The target is the crossover junction endodeoxyribonuclease RuvC from Candidatus Harrisonbacteria.

Target sequence: MKILGVDPGSTLIGYGLIDQDKNDNLKELDHGLITIKATTLPEKILLLSFKFQELLDKTKPEYVGIETLFFAKNKKTAFEVAHARGVLLYLLLKNQIPFKEITPNEVKVSVTSYGNADKDQVATMVKKILHLEELKGDDNTSDALAVAIAVSSLIKYEKIKKT

Starting minibinder: MNKELKKLIKAVKKAIKELEKIIKENSKNFSPEQSERLDELEFKLQSLFAMAFFAEVAGDAAALEKLNRIYQKLLRQIEEALAQ

Structure prediction before any mutation:
Amino acid sequence: MKILGVDPGSTLIGYGLIDQDKNDNLKELDHGLITIKATTLPEKILLLSFKFQELLDKTKPEYVGIETLFFAKNKKTAFEVAHARGVLLYLLLKNQIPFKEITPNEVKVSVTSYGNADKDQVATMVKKILHLEELKGDDNTSDALAVAIAVSSLIKYEKIKKT
Amino acid sequence: MNKELKKLIKAVKKAIKELEKIIKENSKNFSPEQSERLDELEFKLQSLFAMAFFAEVAGDAAALEKLNRIYQKLLRQIEEALAQ
Repeated sequence: MKILGVDPGSTLIGYGLIDQDKNDNLKELDHGLITIKATTLPEKILLLSFKFQELLDKTKPEYVGIETLFFAKNKKTAFEVAHARGVLLYLLLKNQIPFKEITPNEVKVSVTSYGNADKDQVATMVKKILHLEELKGDDNTSDALAVAIAVSSLIKYEKIKKT
Repeated sequence: MNKELKKLIKAVKKAIKELEKIIKENSKNFSPEQSERLDELEFKLQSLFAMAFFAEVAGDAAALEKLNRIYQKLLRQIEEALAQ
């Protein structure tokens, strides 16, 4: 199963693509960044929509995880992230791709088993779980791969629950 | 055409303004847990605003029913959080 993790920011969106086999082994397939250079909200929405749709067409994920941000010190920045996230969610609904919204704490617990893990601990476990010798890119790509790993665990839990 | 999507956008904007007013006027009376929940719900309303805005710009009238269901769910969750 191909799972795409997304770490949405206002101008920079991290993504990580993993494969989960029948034995629950995880393999990294791709990771990267979507950079949005726009001056107005309508332009940002439009450019993000094109770039994210292009990513969905390229990666063809069967499930998507999106990190939820609850604690922003600046309301303007928080709302810009919320607006970008809305574009991503709309496209997932339109493409009929199932998705899971994930808190930062759920990501940390799923990847490290510890809710108070720091970013270096999360990045280290991402490399171990995905058998990566190094992780290229910034914190956003590491966080996006961590989201994908967390979703793989949550999908398994939800399938075990009654239908 | 997109009259119903424009109505939804307007309703979501109004809900955001009403929630911001409630939070501002009652912030000292909310528990830390209520405050966190209400901030989360405001963030989700902002995401819904962008979803509805993009659906309207894209002329996606078929999205209306699903977006309205999300809106009604958020309104119920806000009412529940305020009742705590």

All structures and binding effects described here come from computation, not from measurement.

## Mutant 1: E36Y

The change E36Y ranks about the same as the starting design. Binder Glu36, in helix 2, lies against Phe71 in a target loop, and tyrosine keeps that contact. The binder's Phe43 also picks up target Phe70. An aromatic ring seems a natural partner for phenylalanine, but it offers no evident advantage here, and the starting design remains the running best.

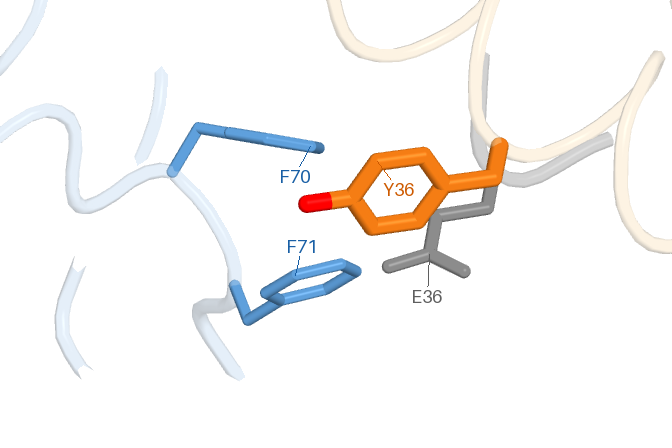
E36Y beside target Phe70 and Phe71, with the old side chain in gray, the new one in orange and target residues in blue. These views use one predicted model apiece and draw its polar contacts as dashes; the text counts only contacts that most of the models share.

## Mutant 2: E36F

With E36F, predicted affinity is essentially unchanged. Phenylalanine, which lacks tyrosine's hydroxyl, rests on the same target Phe71. Elsewhere, binder Phe54 reaches target Val87 and binder Asp60 forms a salt bridge with target Lys94, to no net effect. Position 36 appears indifferent to the choice between an acid and a ring, and Glu36 stays.

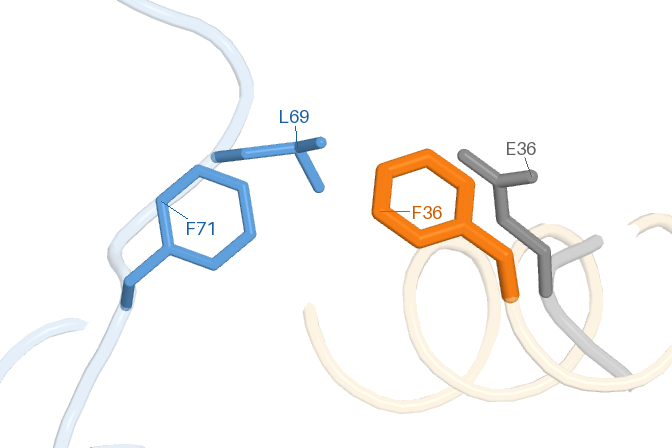
E36F with target Leu69 and Phe71.

## Mutant 3: E40A

E40A is computed to be neutral. Binder Glu40, one turn along helix 2, leans on Phe70 of the target loop, whereas the short alanine only grazes Leu69. Since losing the Phe70 contact costs nothing apparent, this glutamate probably contributes little. The change is not kept.

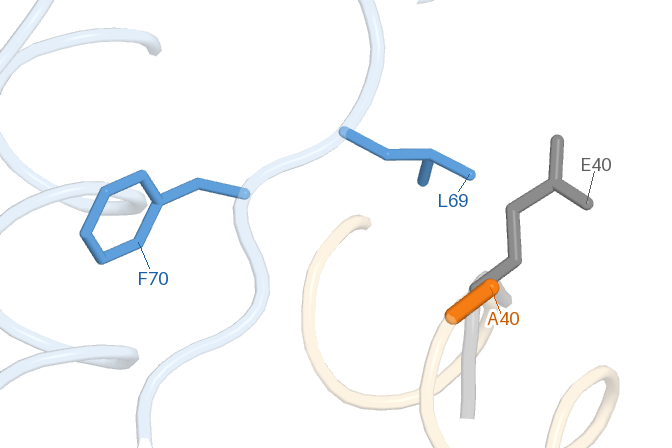
E40A near target Leu69 and Phe70.

## Mutant 4: F54Q

Predicted affinity falls with F54Q. Binder Phe54, late in helix 2, sits against Ile45, Ser49 and Tyr90 on the target's helices. The mutant is modelled in a different pose, with Gln54 meeting target Leu154 and Tyr157 instead. A polar amide is a poor substitute on a largely nonpolar patch, which suggests that a hydrophobic side chain here helps hold the binder in place. Phe54 is retained.

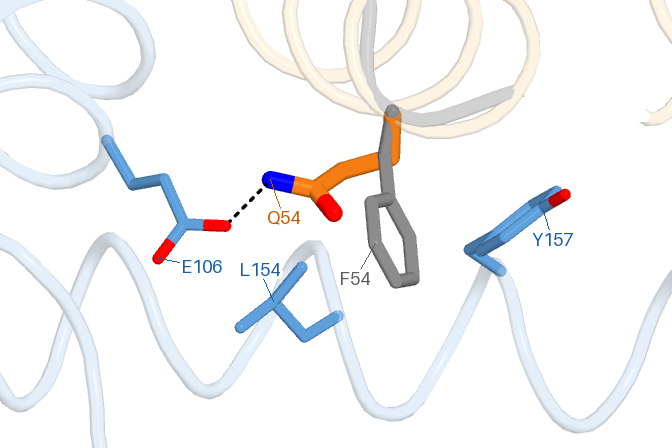
F54Q with target Glu106, Leu154 and Tyr157, the old binder laid onto the new pose.

## Mutant 5: A50I

The A50I mutant ranks better than the starting design. Binder Ala50, in helix 2, touches only target His83. Isoleucine keeps His83 and extends to Ile45, Gly86 and Val87. Glycine has no side chain, so the target helix offers room at Gly86, and a larger hydrophobic group plausibly fills space that alanine leaves empty.

In addition, binder Phe43 and Lys44 gain target Phe70, and binder Phe54 gains Val87. The Phe43 and Phe54 contacts have each appeared before without benefit, so the isoleucine's own packing is the likelier cause. This mutant becomes the running best.

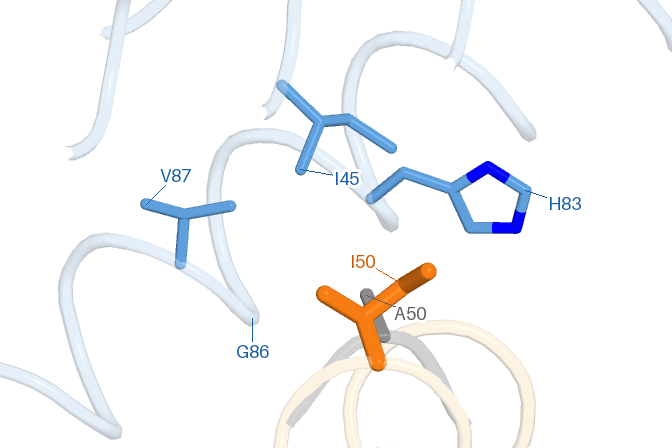
A50I among target Ile45, His83, Gly86 and Val87.

## Mutant 6: E36Y

Made on top of A50I, E36Y leaves the ranking about where it is. In the running best, binder Glu36 has no consistent partner on the target, while tyrosine reaches Phe70. The added contact brings no predicted gain, perhaps because a loop at the rim of the site offers little burial. The change is set aside.

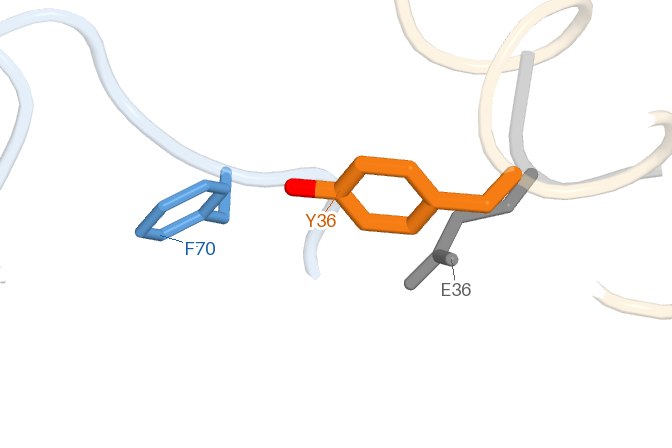
E36Y next to target Phe70.

## Mutant 7: D60N

D60N makes no clear difference to predicted affinity. Binder Asp60, in the loop after helix 2, hydrogen-bonds to target Tyr90 and also rests against it. Asparagine, of similar shape but uncharged, keeps the hydrogen bond and loses the packing. The negative charge therefore seems dispensable, at least while the hydrogen bond survives. The running best keeps Asp60.

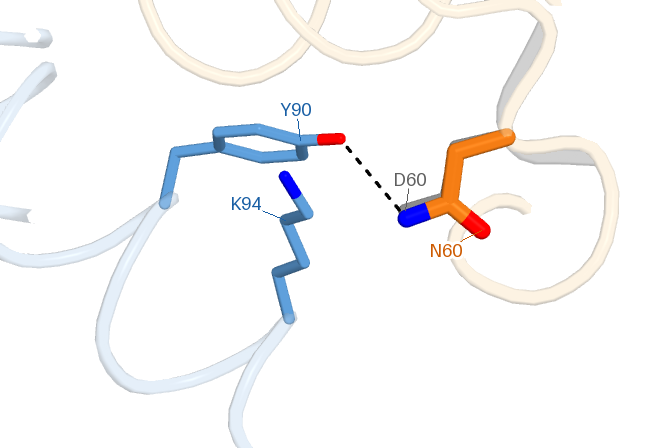
D60N with target Tyr90 and Lys94.

## Mutant 8: Q46Y

Q46Y is computed to be strongly unfavorable. Binder Gln46, in the middle of helix 2, lies against target Phe79 and hydrogen-bonds to His83. Tyrosine still touches Phe79, but the hydrogen bond is gone. Binder Glu42 also loses Phe79, and a new contact between binder Met51 and target Leu93 does not compensate. Tyrosine's hydroxyl sits at the far end of a long, rigid side chain, probably misplaced for His83, and its bulk may crowd Glu42. The change is discarded.

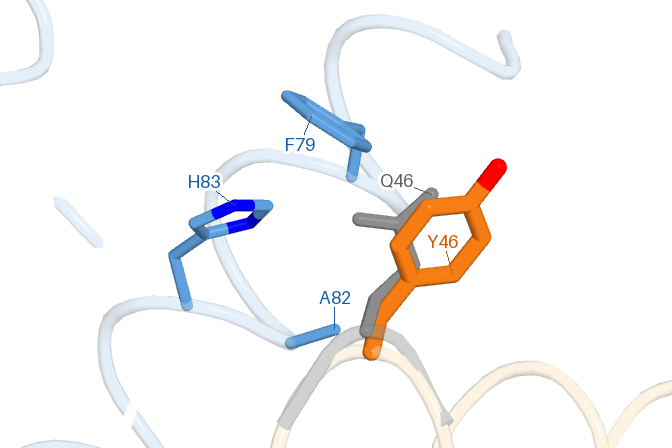
Q46Y with target Phe79, Ala82 and His83.

## Mutant 9: S47Q

S47Q ranks worse than the running best. Binder Ser47, in helix 2, hydrogen-bonds to the backbone of target Ala82 and to Arg85, which it also lies against. Glutamine touches both residues and keeps a hydrogen bond to Arg85, but loses the one to the backbone.

Binder Glu40 and Lys44 also come away from target Phe70, and binder Ile50 from Val87. These losses suggest that the helices approach closely here and that a longer side chain wedges them apart. Ser47 stays.

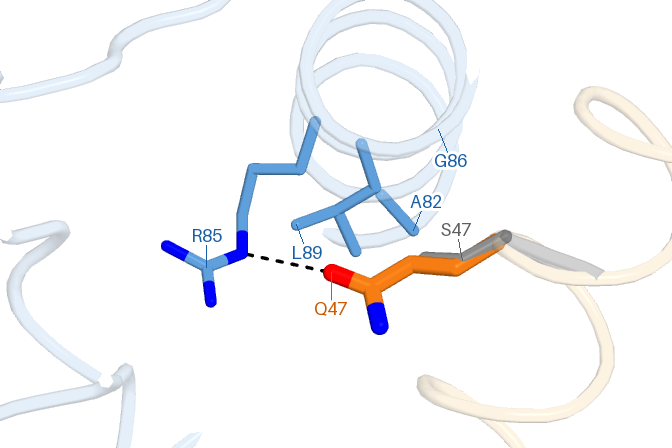
S47Q with target Ala82, Arg85, Gly86 and Leu89.

## Mutant 10: I50P

Predicted affinity drops sharply with I50P. Binder Ile50 nestles among target Ile45, His83, Gly86 and Val87, but the proline mutant cannot be placed reliably on the target, so its contacts are unknown. Proline lacks a backbone amide hydrogen and tends to kink helices. It likely distorts helix 2, the main binding element, besides giving up isoleucine's reach. Ile50 is kept.

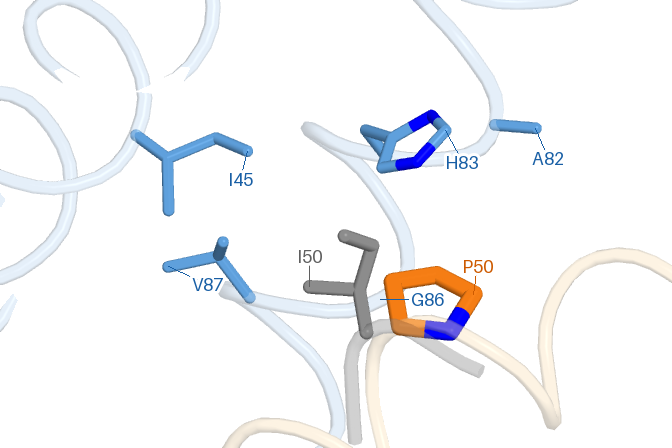
I50P with target Ile45, Ala82, His83, Gly86 and Val87.

## Mutant 11: A63R

A63R ranks far worse than the running best. Binder Ala63, in helix 3, only brushes target Tyr90, and with arginine no trustworthy bound arrangement emerges. There are thus no new contacts to explain the result. One possibility is that a long, charged side chain has no room beside Tyr90; another is repulsion from nearby target Lys94. A residue with little contact can still be sensitive to change, and Ala63 remains.

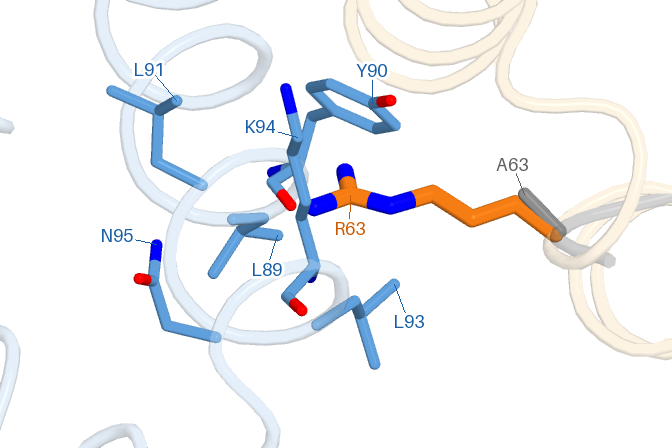
A63R with target Leu89, Tyr90, Leu91, Leu93, Lys94 and Asn95, the mutant laid onto the earlier design's pose.

## Mutant 12: E42R

For E42R, the computed effect is highly unfavorable. Binder Glu42, in helix 2, forms a salt bridge with target Lys75 and lies against Phe79. Arginine holds on to neither and finds no lasting partner. Binder Phe43 also loses target Ala78, and binder Ile50 loses Val87. Reversing the charge puts a positive group near a lysine, and the likely repulsion seems to loosen the fit further along the helix. The change is dropped.

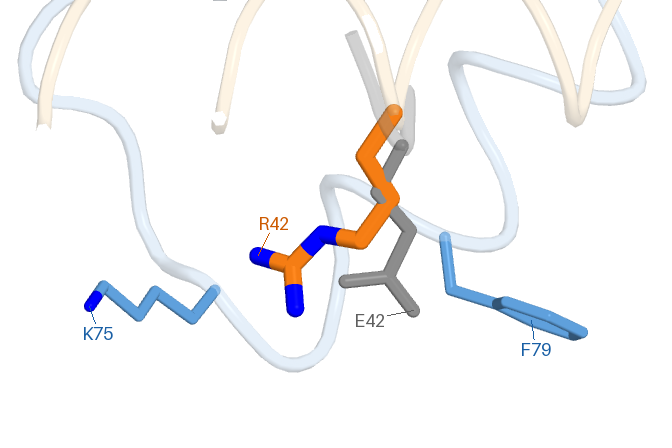
E42R with target Lys75 and Phe79.

## Mutant 13: F54L

Predicted affinity rises with F54L. Binder Leu54 meets the same target residues as Phe54 does: Ile45, Ser49, Val87 and Tyr90. Its neighbor Phe53 regains a contact with target Ile45 that it had in the starting design.

Unchanged partners at position 54 do not by themselves explain the gain. Leucine may fit the patch more comfortably than a broad, flat ring and let Phe53 settle. Taken with F54Q, this suggests that the position needs hydrophobicity but not aromaticity. The mutant, carrying A50I and F54L, is the new running best.

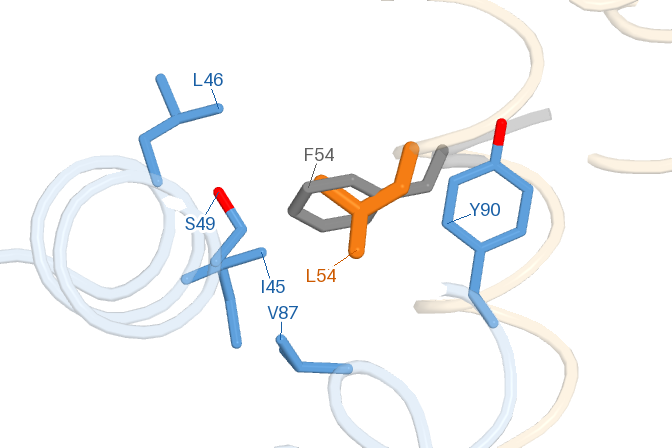
F54L among target Ile45, Leu46, Ser49, Val87 and Tyr90.

## Mutant 14: E36Y

Added to A50I and F54L, E36Y is computed to be neither favorable nor unfavorable. Binder Glu36 rests on target Phe71 in this background, and tyrosine only skims it. A salt bridge appears between binder Asp39 and target Lys75 without shifting the ranking. The shifting contacts at position 36 fit a peripheral role, and the change is not carried forward.

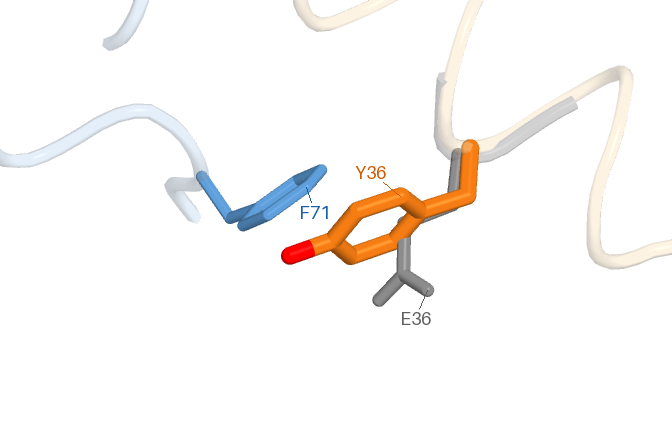
E36Y beside target Phe71.

## Mutant 15: Q46H

The Q46H mutant ranks level with the running best. Like binder Gln46, histidine touches target Phe79 and hydrogen-bonds to His83, and it also packs against His83. The salt bridge from binder Asp39 to target Lys75 appears again. Histidine's ring nitrogens lie at about the reach of glutamine's amide, which may be why it is tolerated where tyrosine is not. The running best keeps Gln46.

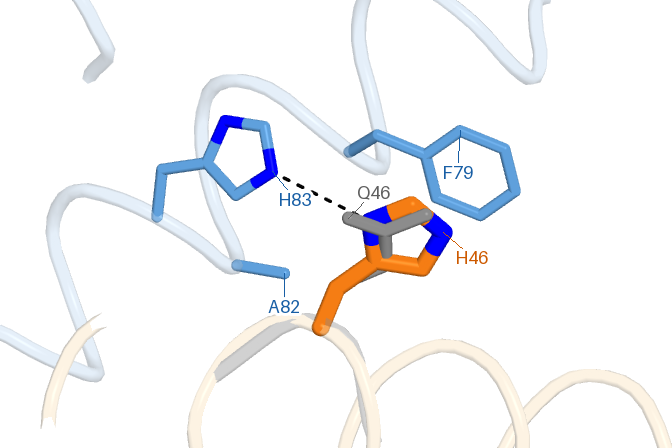
Q46H with target Phe79, Ala82 and His83.

## What the target asks of a binder

The best design overall carries A50I and F54L. It ranks far better than the starting design, and its interface is predicted with confidence.

Final minibinder: MNKELKKLIKAVKKAIKELEKIIKENSKNFSPEQSERLDELEFKLQSLFIMAFLAEVAGDAAALEKLNRIYQKLLRQIEEALAQ

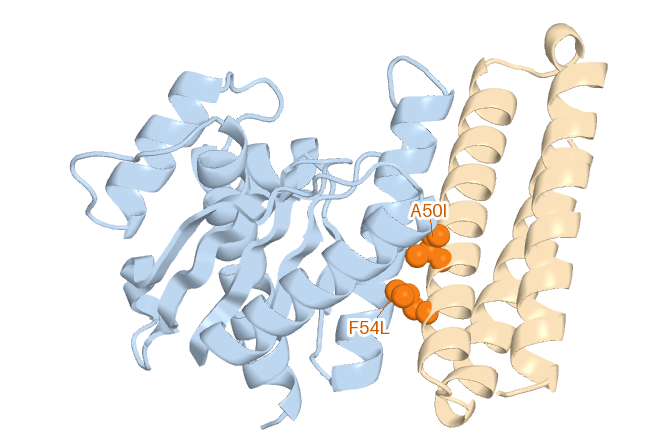
The whole final complex, with the target in pale blue, the binder in pale orange and the side chains that differ from the start as orange spheres.

The predictions favor an unbroken helix 2 laid along the target helix that runs from Lys75 to Lys94. Both gains come from aliphatic side chains: isoleucine at binder position 50, over target Gly86 and Val87, and leucine at 54, between target Ile45 and Tyr90. Binder Phe43, against target Ala78, Val81, Ala82 and Arg85, and binder Met51, against Gly86, Leu89 and Tyr90, extend this hydrophobic face, though neither is varied here.

Among the polar positions, the predictions favor an acid at 42 for target Lys75, a glutamine or histidine at 46 that can hydrogen-bond to His83, and a small serine at 47 that reaches the Ala82 backbone and Arg85. Position 60 accepts aspartate or asparagine opposite Tyr90. Positions 36 and 40, facing the target loop, respond little to the changes tried, and position 63 fares better left as alanine.

The predictions disfavor a positive charge at 42, bulky tyrosine at 46, the longer glutamine at 47, proline at 50, polar glutamine at 54 and arginine at 63.